Student: The target is Chromobox homolog 1 from Paramuricea clavata: MNPANGQEVDQVSGFERGLEAEKILGATEVDNEIHFLVKWKGSDDADLVLAKECNTKCPQTVIKFYEDRVTWIQKNEDDGDKDEE

The starting binder is a nanobody: EVQLVESGGGLVQPGGSLRLSCTASGMVFNILQLGWYRQAPGNQRELAATIYIGDVEMYADSVKGRFTISRDKNTVYLQMNSLKPEDTAVYYCHLRIFVRSGRGPHYWGQGTQVTVSS

Computed backbone of the complex, before any changes:
Amino acid sequence: MNPANGQEVDQVSGFERGLEAEKILGATEVDNEIHFLVKWKGSDDADLVLAKECNTKCPQTVIKFYEDRVTWIQKNEDDGDKDEE
Amino acid sequence: EVQLVESGGGLVQPGGSLRLSCTASGMVFNILQLGWYRQAPGNQRELAATIYIGDVEMYADSVKGRFTISRDKNTVYLQMNSLKPEDTAVYYCHLRIFVRSGRGPHYWGQGTQVTVSS
């Protein structure tokens, strides 16, 4: 049976649908604003949500996203032959 | 007018392979996700595999390790290996776009039958 070929519009985020963020899967820039791809608890769906909204509504989820992606910048060795005192 | 054109379904023996493809054509902008959902008779439609914006792949647990999704612009491919009878279903290409306020419309293909049977 073919599912409905109609177009279905859901213009509200999972927050407005009463869902709780499970985790952020990624980030992208849309119209010069950062958006997070948010996976919702109890759903196999994700939404793009403005980072500003996520920062307010699920700050711990945002923090975890960044923590999982920390990259350490290491100094090159060989800091030179400074022979002064 | 967005259109989804699917191909690659068919009949295959258990353990076999199939490769599905789907091209989204028309004025397609702001792709949130492009992938496949499947529906066996008498069941609800369920995710098989999809690629979200940023190349984030998501698979149903039942297909992990056997199915591989890939995308080239507006075309998405599903490589289906080690097929089992329980993979028998109609596979629907699915596109969702995003709009400034979040989620945009869904688009669905006609579906392609995959039958895994001896």

Numbering sequentially along each chain, how does it sit?

Tutor: Every structure and outcome here is computed rather than measured. The binder's L32, Y52, I53, V56 and F98 cover a largely hydrophobic target surface that includes L25, V30, L37, A46 and L48. In CDR3, R103 forms salt bridges with target D10, D45 and D47.

Student: In CDR3, H106 lies against target E8, their backbones hydrogen bonded. What does H106I do?

Tutor: The predicted effect is positive, and this mutant becomes the parent sequence. The backbone bond moves to target G6, and binder W108 meets target P3. Isoleucine may suit an extended backbone here.

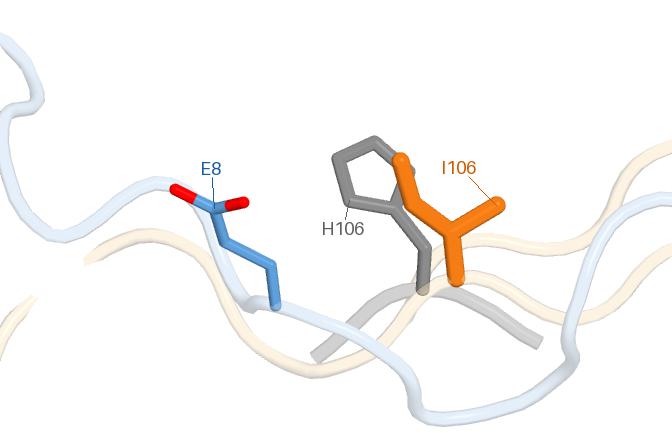
H106I beside target E8, with the old side chain gray, the new orange and the target blue. Throughout, dashed lines are the polar contacts of just the one model drawn; the text follows the consensus of the predictions, so the two can differ.

Student: Y52 in CDR2 rests on target L37 and A46, bonding to A46's backbone, while G102 in CDR3 grazes target S13. What about Y52D/G102F?

Tutor: Predicted binding is far weaker, with no reliable pose. Putting a charge against that hydrophobic surface is a plausible cause, though F102 may contribute.

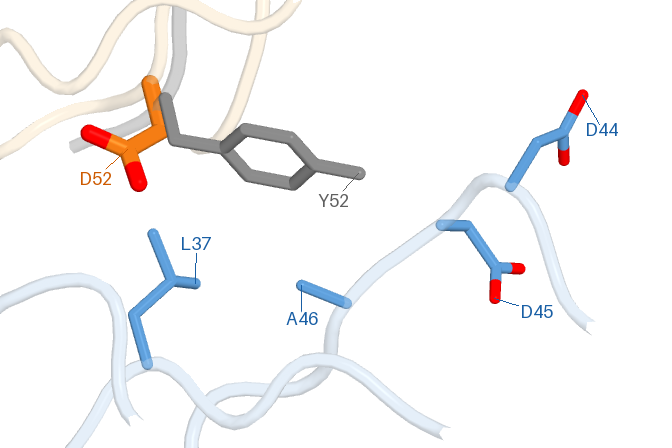
Y52D overlaid on the parent pose, near target L37 and A46.

Student: And L32N/G104N/P105R? L32 in CDR1 skims target L37, A46 and L48; G104 and P105 brush target V9 and G6, respectively.

Tutor: The modelled interface deteriorates. N32 bonds to target A46, N104 to Q11 and D47, and R105 pairs with E8 and D10. However, the binder shifts and loses contacts with target N5 and G6, which may outweigh those gains.

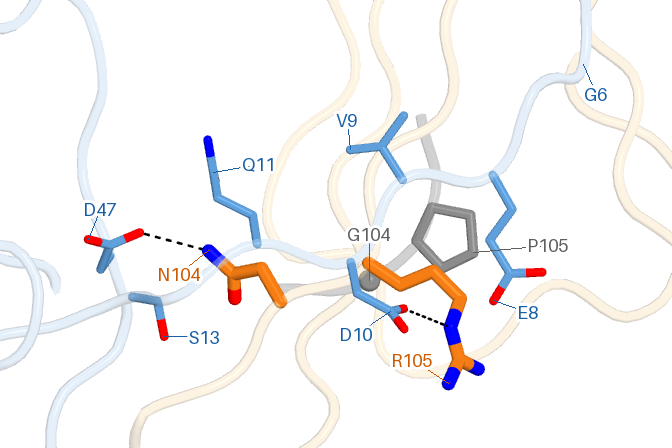
P105R and G104N with target E8, D10, Q11 and D47.

Student: R96 in CDR3 only just reaches target D10. How does R96K fare?

Tutor: It is predicted to be tolerated, without displacing the parent sequence. K96 gains a salt bridge to target D10 while binder R103 loses its own, perhaps an even trade.

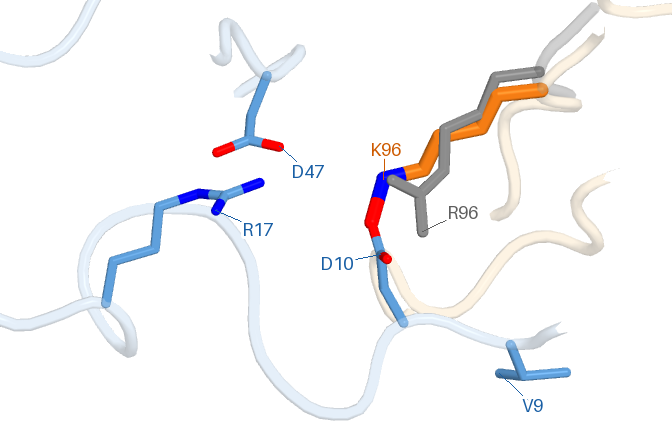
R96K near target D10 and R17.

Student: What if Y52F/R96D changes both the ring on target L37 and A46 and the arginine near target D10?

Tutor: The predicted effect is strongly negative, and no dependable pose emerges. Losing the tyrosine hydroxyl could matter, as could bringing an acid toward an acidic surface.

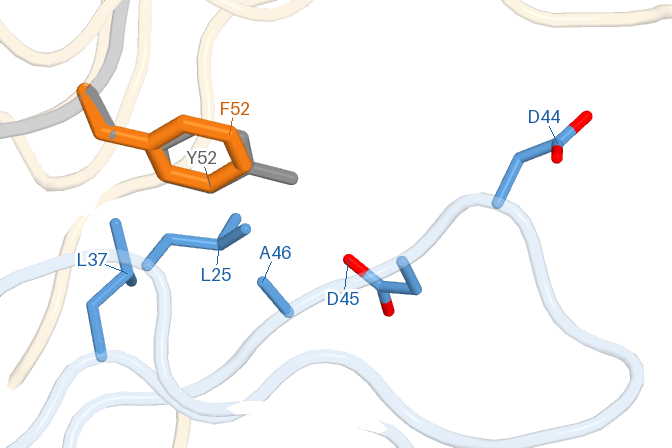
Y52F with target L37 and A46.

Student: R103 pairs with target D10, D45 and D47, and G104 grazes target V9. What happens with R103Y/G104K?

Tutor: Predicted binding is about the same, so the parent sequence stays. Y103 leans on target E8, while K104 makes only glancing contacts. Those salt bridges seem dispensable, perhaps because nearby target R17 also repels the arginine.

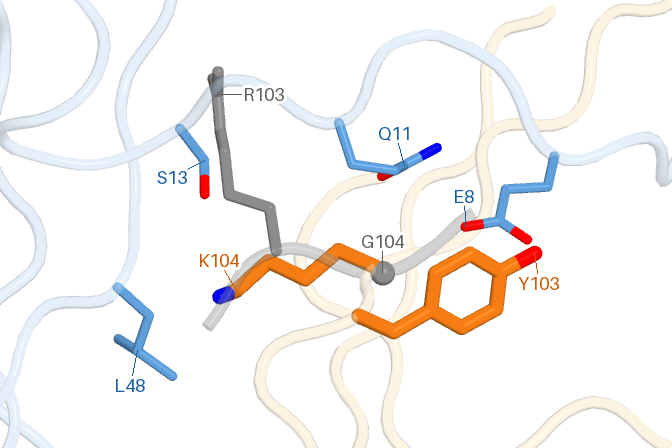
R103Y/G104K near target E8 and Q11, with the parent overlaid on the new pose.

Student: I53 in CDR2 contacts target T28 and L48, and L32 also skims L48. What of L32E/I53L?

Tutor: This mutant is predicted to bind far worse. L53 keeps both contacts, and E32 lies against target L48. A carboxylate beside leucine is the likelier culprit, although neither replacement is isolated.

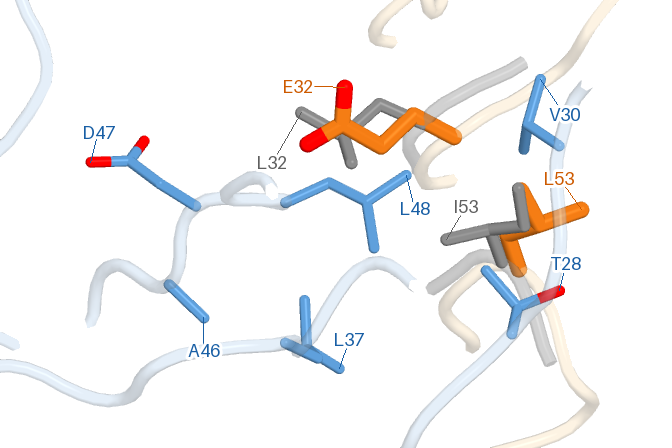
L32E/I53L with target T28 and L48.

Student: L32S/Y52I alters the light and the close contact with target L37 and A46. What follows?

Tutor: The modelled interface deteriorates sharply. S32 has no lasting contact, and I52 hardly reaches target L25 and L37. The smaller side chains probably cover this surface poorly, and the bond to target A46 is gone.

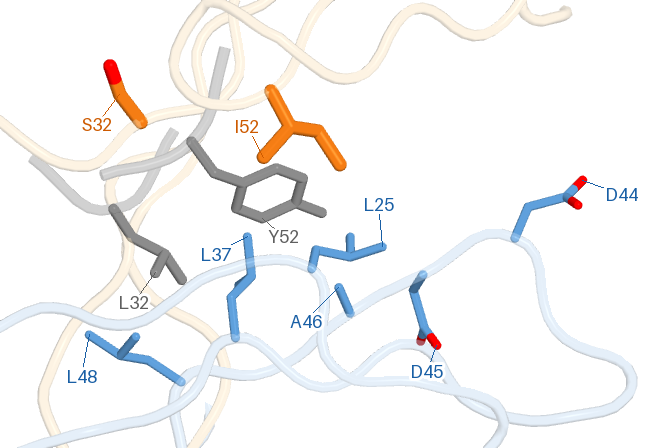
L32S/Y52I near target L25, L37 and A46.

Student: And Y52S/M58E/F98I? Y52 covers target L37 and A46, M58 in CDR2 meets target K39, and F98 in CDR3 spans target V30 and L48.

Tutor: It is predicted to be very damaging, leaving the binder's placement uncertain. Removing two aromatic rings may cost too much packing, whatever E58 might offer target K39.

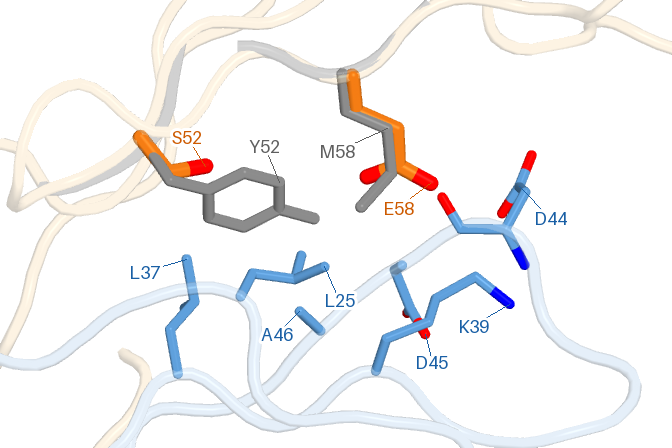
Y52S and M58E overlaid on the parent pose, near target L37 and K39.

Student: I53 touches target T28 and L48, R96 grazes target D10, and Y107 in CDR3 rests on target N5. How about I53N/R96N/Y107N?

Tutor: Predicted binding is much weaker, without a trustworthy pose. Short, polar asparagines probably cannot supply the lost packing, but the blame cannot be divided.

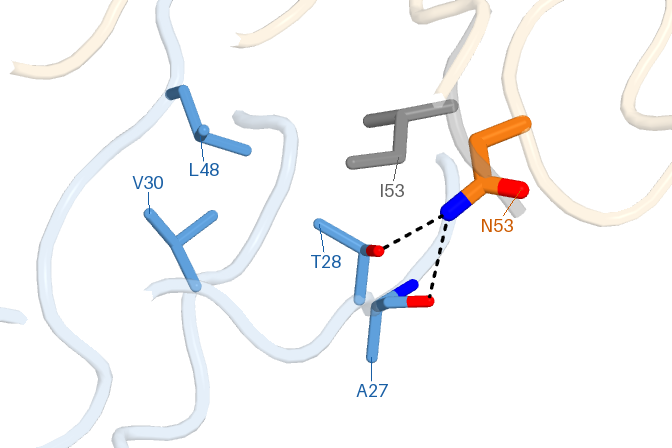
I53N beside target T28 and L48.

Student: G54 in CDR2 has no stable contact, while G102 and P105 brush target S13 and G6. What does G54M/G102N/P105R do?

Tutor: The modelled interface improves, and all three enter the parent sequence. In a shifted pose, M54 covers target G26, A27, T28 and L37, N102 pairs backbones with target S13, and R105 forms salt bridges with target E8 and D10. Added packing and complementary charge may both help, though P105R also appears in an earlier losing mutant.

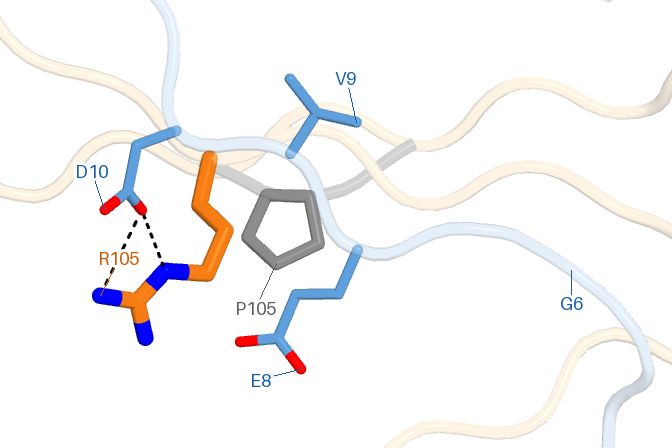
P105R with target E8 and D10.

Student: Now I53 sits on target L48, and S101 in CDR3 bonds to the backbone of target L50. What about I53S/S101G?

Tutor: The predicted effect is strongly negative. Neither new residue holds a contact, suggesting that packing and a hydrogen bond are lost with nothing in return.

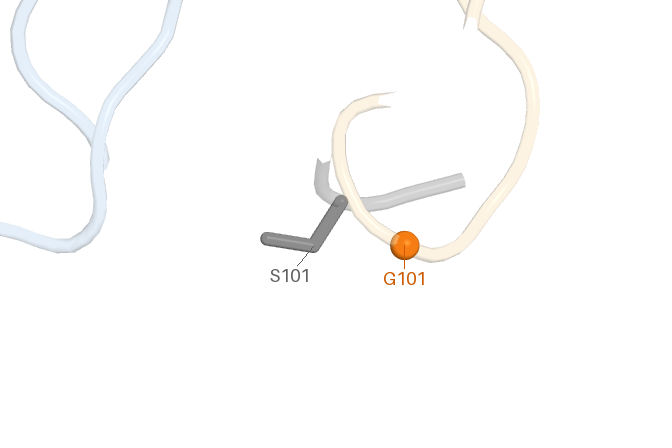
S101G, with the parent overlaid on the new pose.

Student: L32 skims target L37 and L48, Y52 holds target L37 and A46, and I53 meets target L48. And L32Y/Y52W/I53Y?

Tutor: It is predicted to bind worse. W52 still packs but lacks the bond to target A46, Y53 bonds to target T28, and Y32 finds no steady partner. The extra bulk may drive the accompanying shift, which takes binder M54 off target G26 and A27.

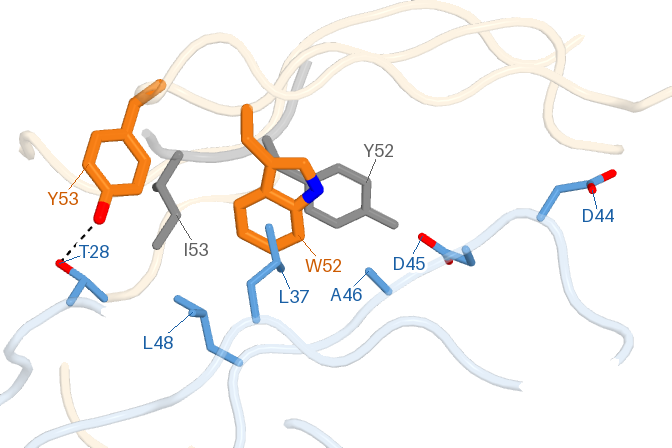
Y52W and I53Y with target T28, L37, A46 and L48.

Student: V56 in CDR2 covers target L25 and L37, N102 bonds to target S13, and Y107 now touches target E8. How does V56G/N102D/Y107F fare?

Tutor: Predicted binding is far weaker. The pose moves, with D102 bonding to target Q11 and F107 meeting target N5 and G6. G56 loses contact, so missing hydrophobic packing is a reasonable suspect.

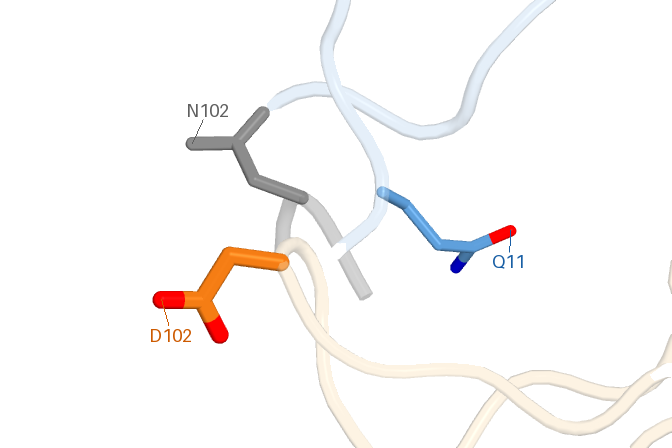
N102D near target Q11, with the parent overlaid on the new pose.

Student: R96 now bonds to target A46 and pairs with D47. F98 contacts target V30, H35 and L48, and L32 remains peripheral. What of L32Y/R96H/F98V?

Tutor: The modelled interface deteriorates greatly. The binder shifts, and Y32 bonds to the backbones of target A46 and L48, but H96 loses arginine's bonds and V98 keeps only target V30. Those losses probably dominate.

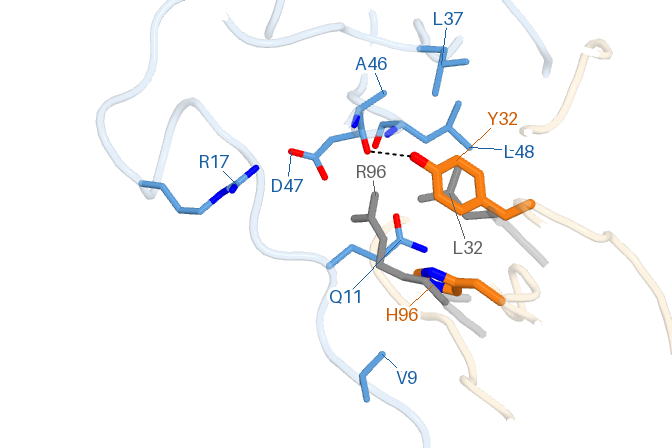
L32Y and R96H with target A46, D47 and L48.

Student: And L32R/R96H, changing the leucine near target L37 and L48 and the arginine paired with target D47?

Tutor: That is predicted to be highly damaging, with no convincing pose even though F98 remains. Charge beside the target's leucines and a lost salt bridge could both contribute.

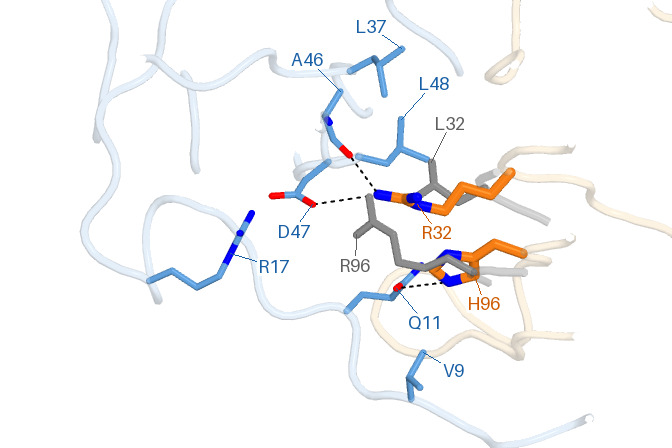
L32R/R96H near target L37, D47 and L48.

Student: What about L32M/N102H/Y107N? These binder residues respectively graze target L37 and L48, bond to S13 and rest on E8.

Tutor: The predicted effect is negative. M32 reaches target D47 and L48, and H102 bonds to target Q11, but N107 scarcely touches anything. Losing the ring against target E8 may be the cost.

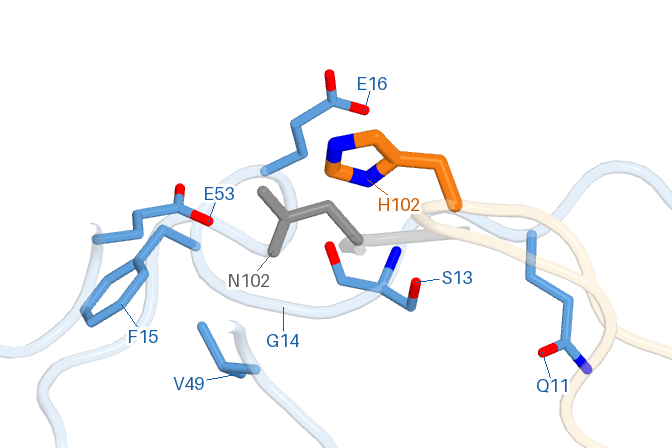
N102H with target Q11 and S13.

Student: What does N102D do alone, given N102's backbone bond to target S13?

Tutor: Predicted binding is essentially unchanged, and the parent sequence keeps N102. The backbone bond survives, perhaps offsetting the like charge of nearby target E16. This suggests that the earlier V56G/N102D/Y107F result involves the other replacements.

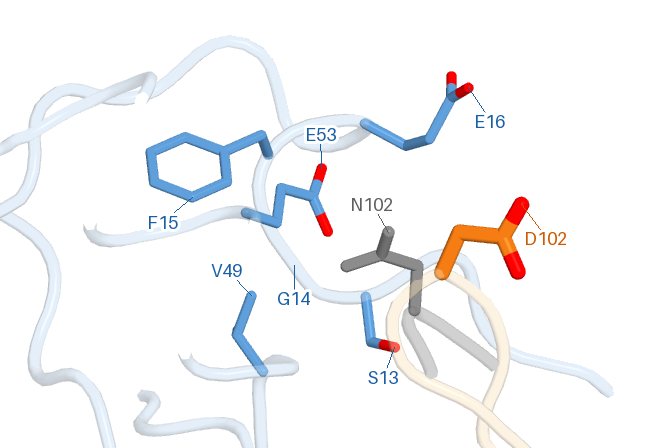
N102D beside target S13 and E16.

Student: S101 bonds to target L50's backbone, and Y107 lies on target E8. What happens with S101E/Y107H?

Tutor: The pair is predicted to be advantageous and is carried forward. E101 hydrogen bonds to target H35 and lies against L50, while H107 keeps the contact with target E8. Glutamate's longer reach may help, though neither replacement is tested alone.

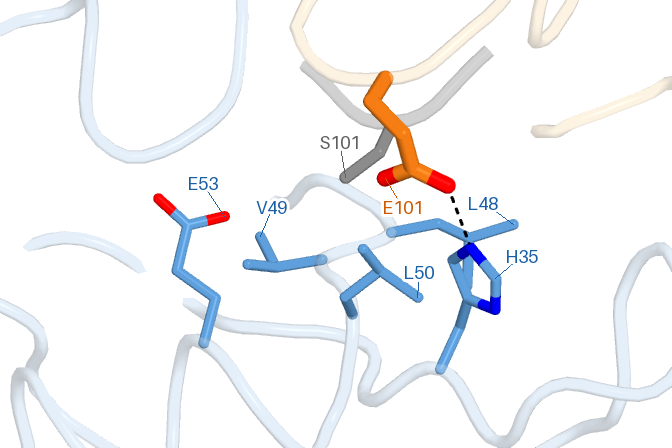
S101E with target H35 and L50.

Student: Which design is best overall?

Tutor: The one carrying G54M/S101E/G102N/P105R/H106I/Y107H, which has a confidently modelled interface and is predicted to bind far better than the start: EVQLVESGGGLVQPGGSLRLSCTASGMVFNILQLGWYRQAPGNQRELAATIYIMDVEMYADSVKGRFTISRDKNTVYLQMNSLKPEDTAVYYCHLRIFVRENRGRIHWGQGTQVTVSS

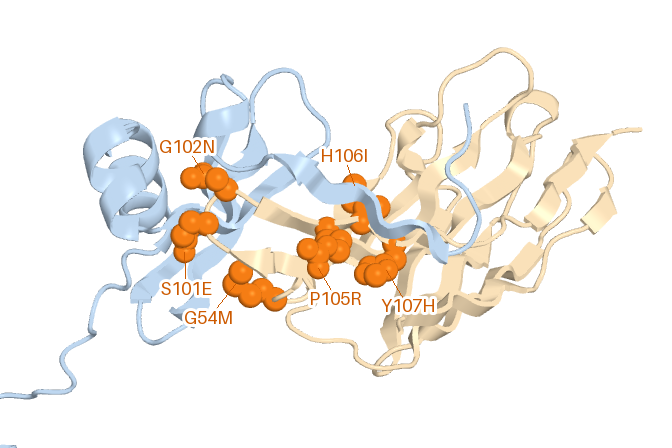
The final complex, with the target pale blue, the binder pale orange and the changed side chains as orange spheres.

Student: So what does this target want from a binder?

Tutor: The predictions favor hydrophobic cover over target L25, V30, L37 and L48, supplied by binder L32, I53, M54, V56 and the aromatic F98, with Y52 both packing and bonding to target A46.

In CDR3, they favor backbone pairing from N102, G104 and I106 to target S13, Q11 and V9. Around it sit arginines at binder 96 and 105 facing target D47, E8 and D10, a glutamate at 101 reaching target H35, and a ring at 107. Lysine is tolerated at 96 in an earlier parent sequence, as is tyrosine at 103.

Most replacements come in groups, so individual preferences remain inferences. Still, the predictions argue against shrinking the hydrophobic side chains, crowding them with several larger rings, putting charge at binder 32 or 52, or removing the positive charge at 96.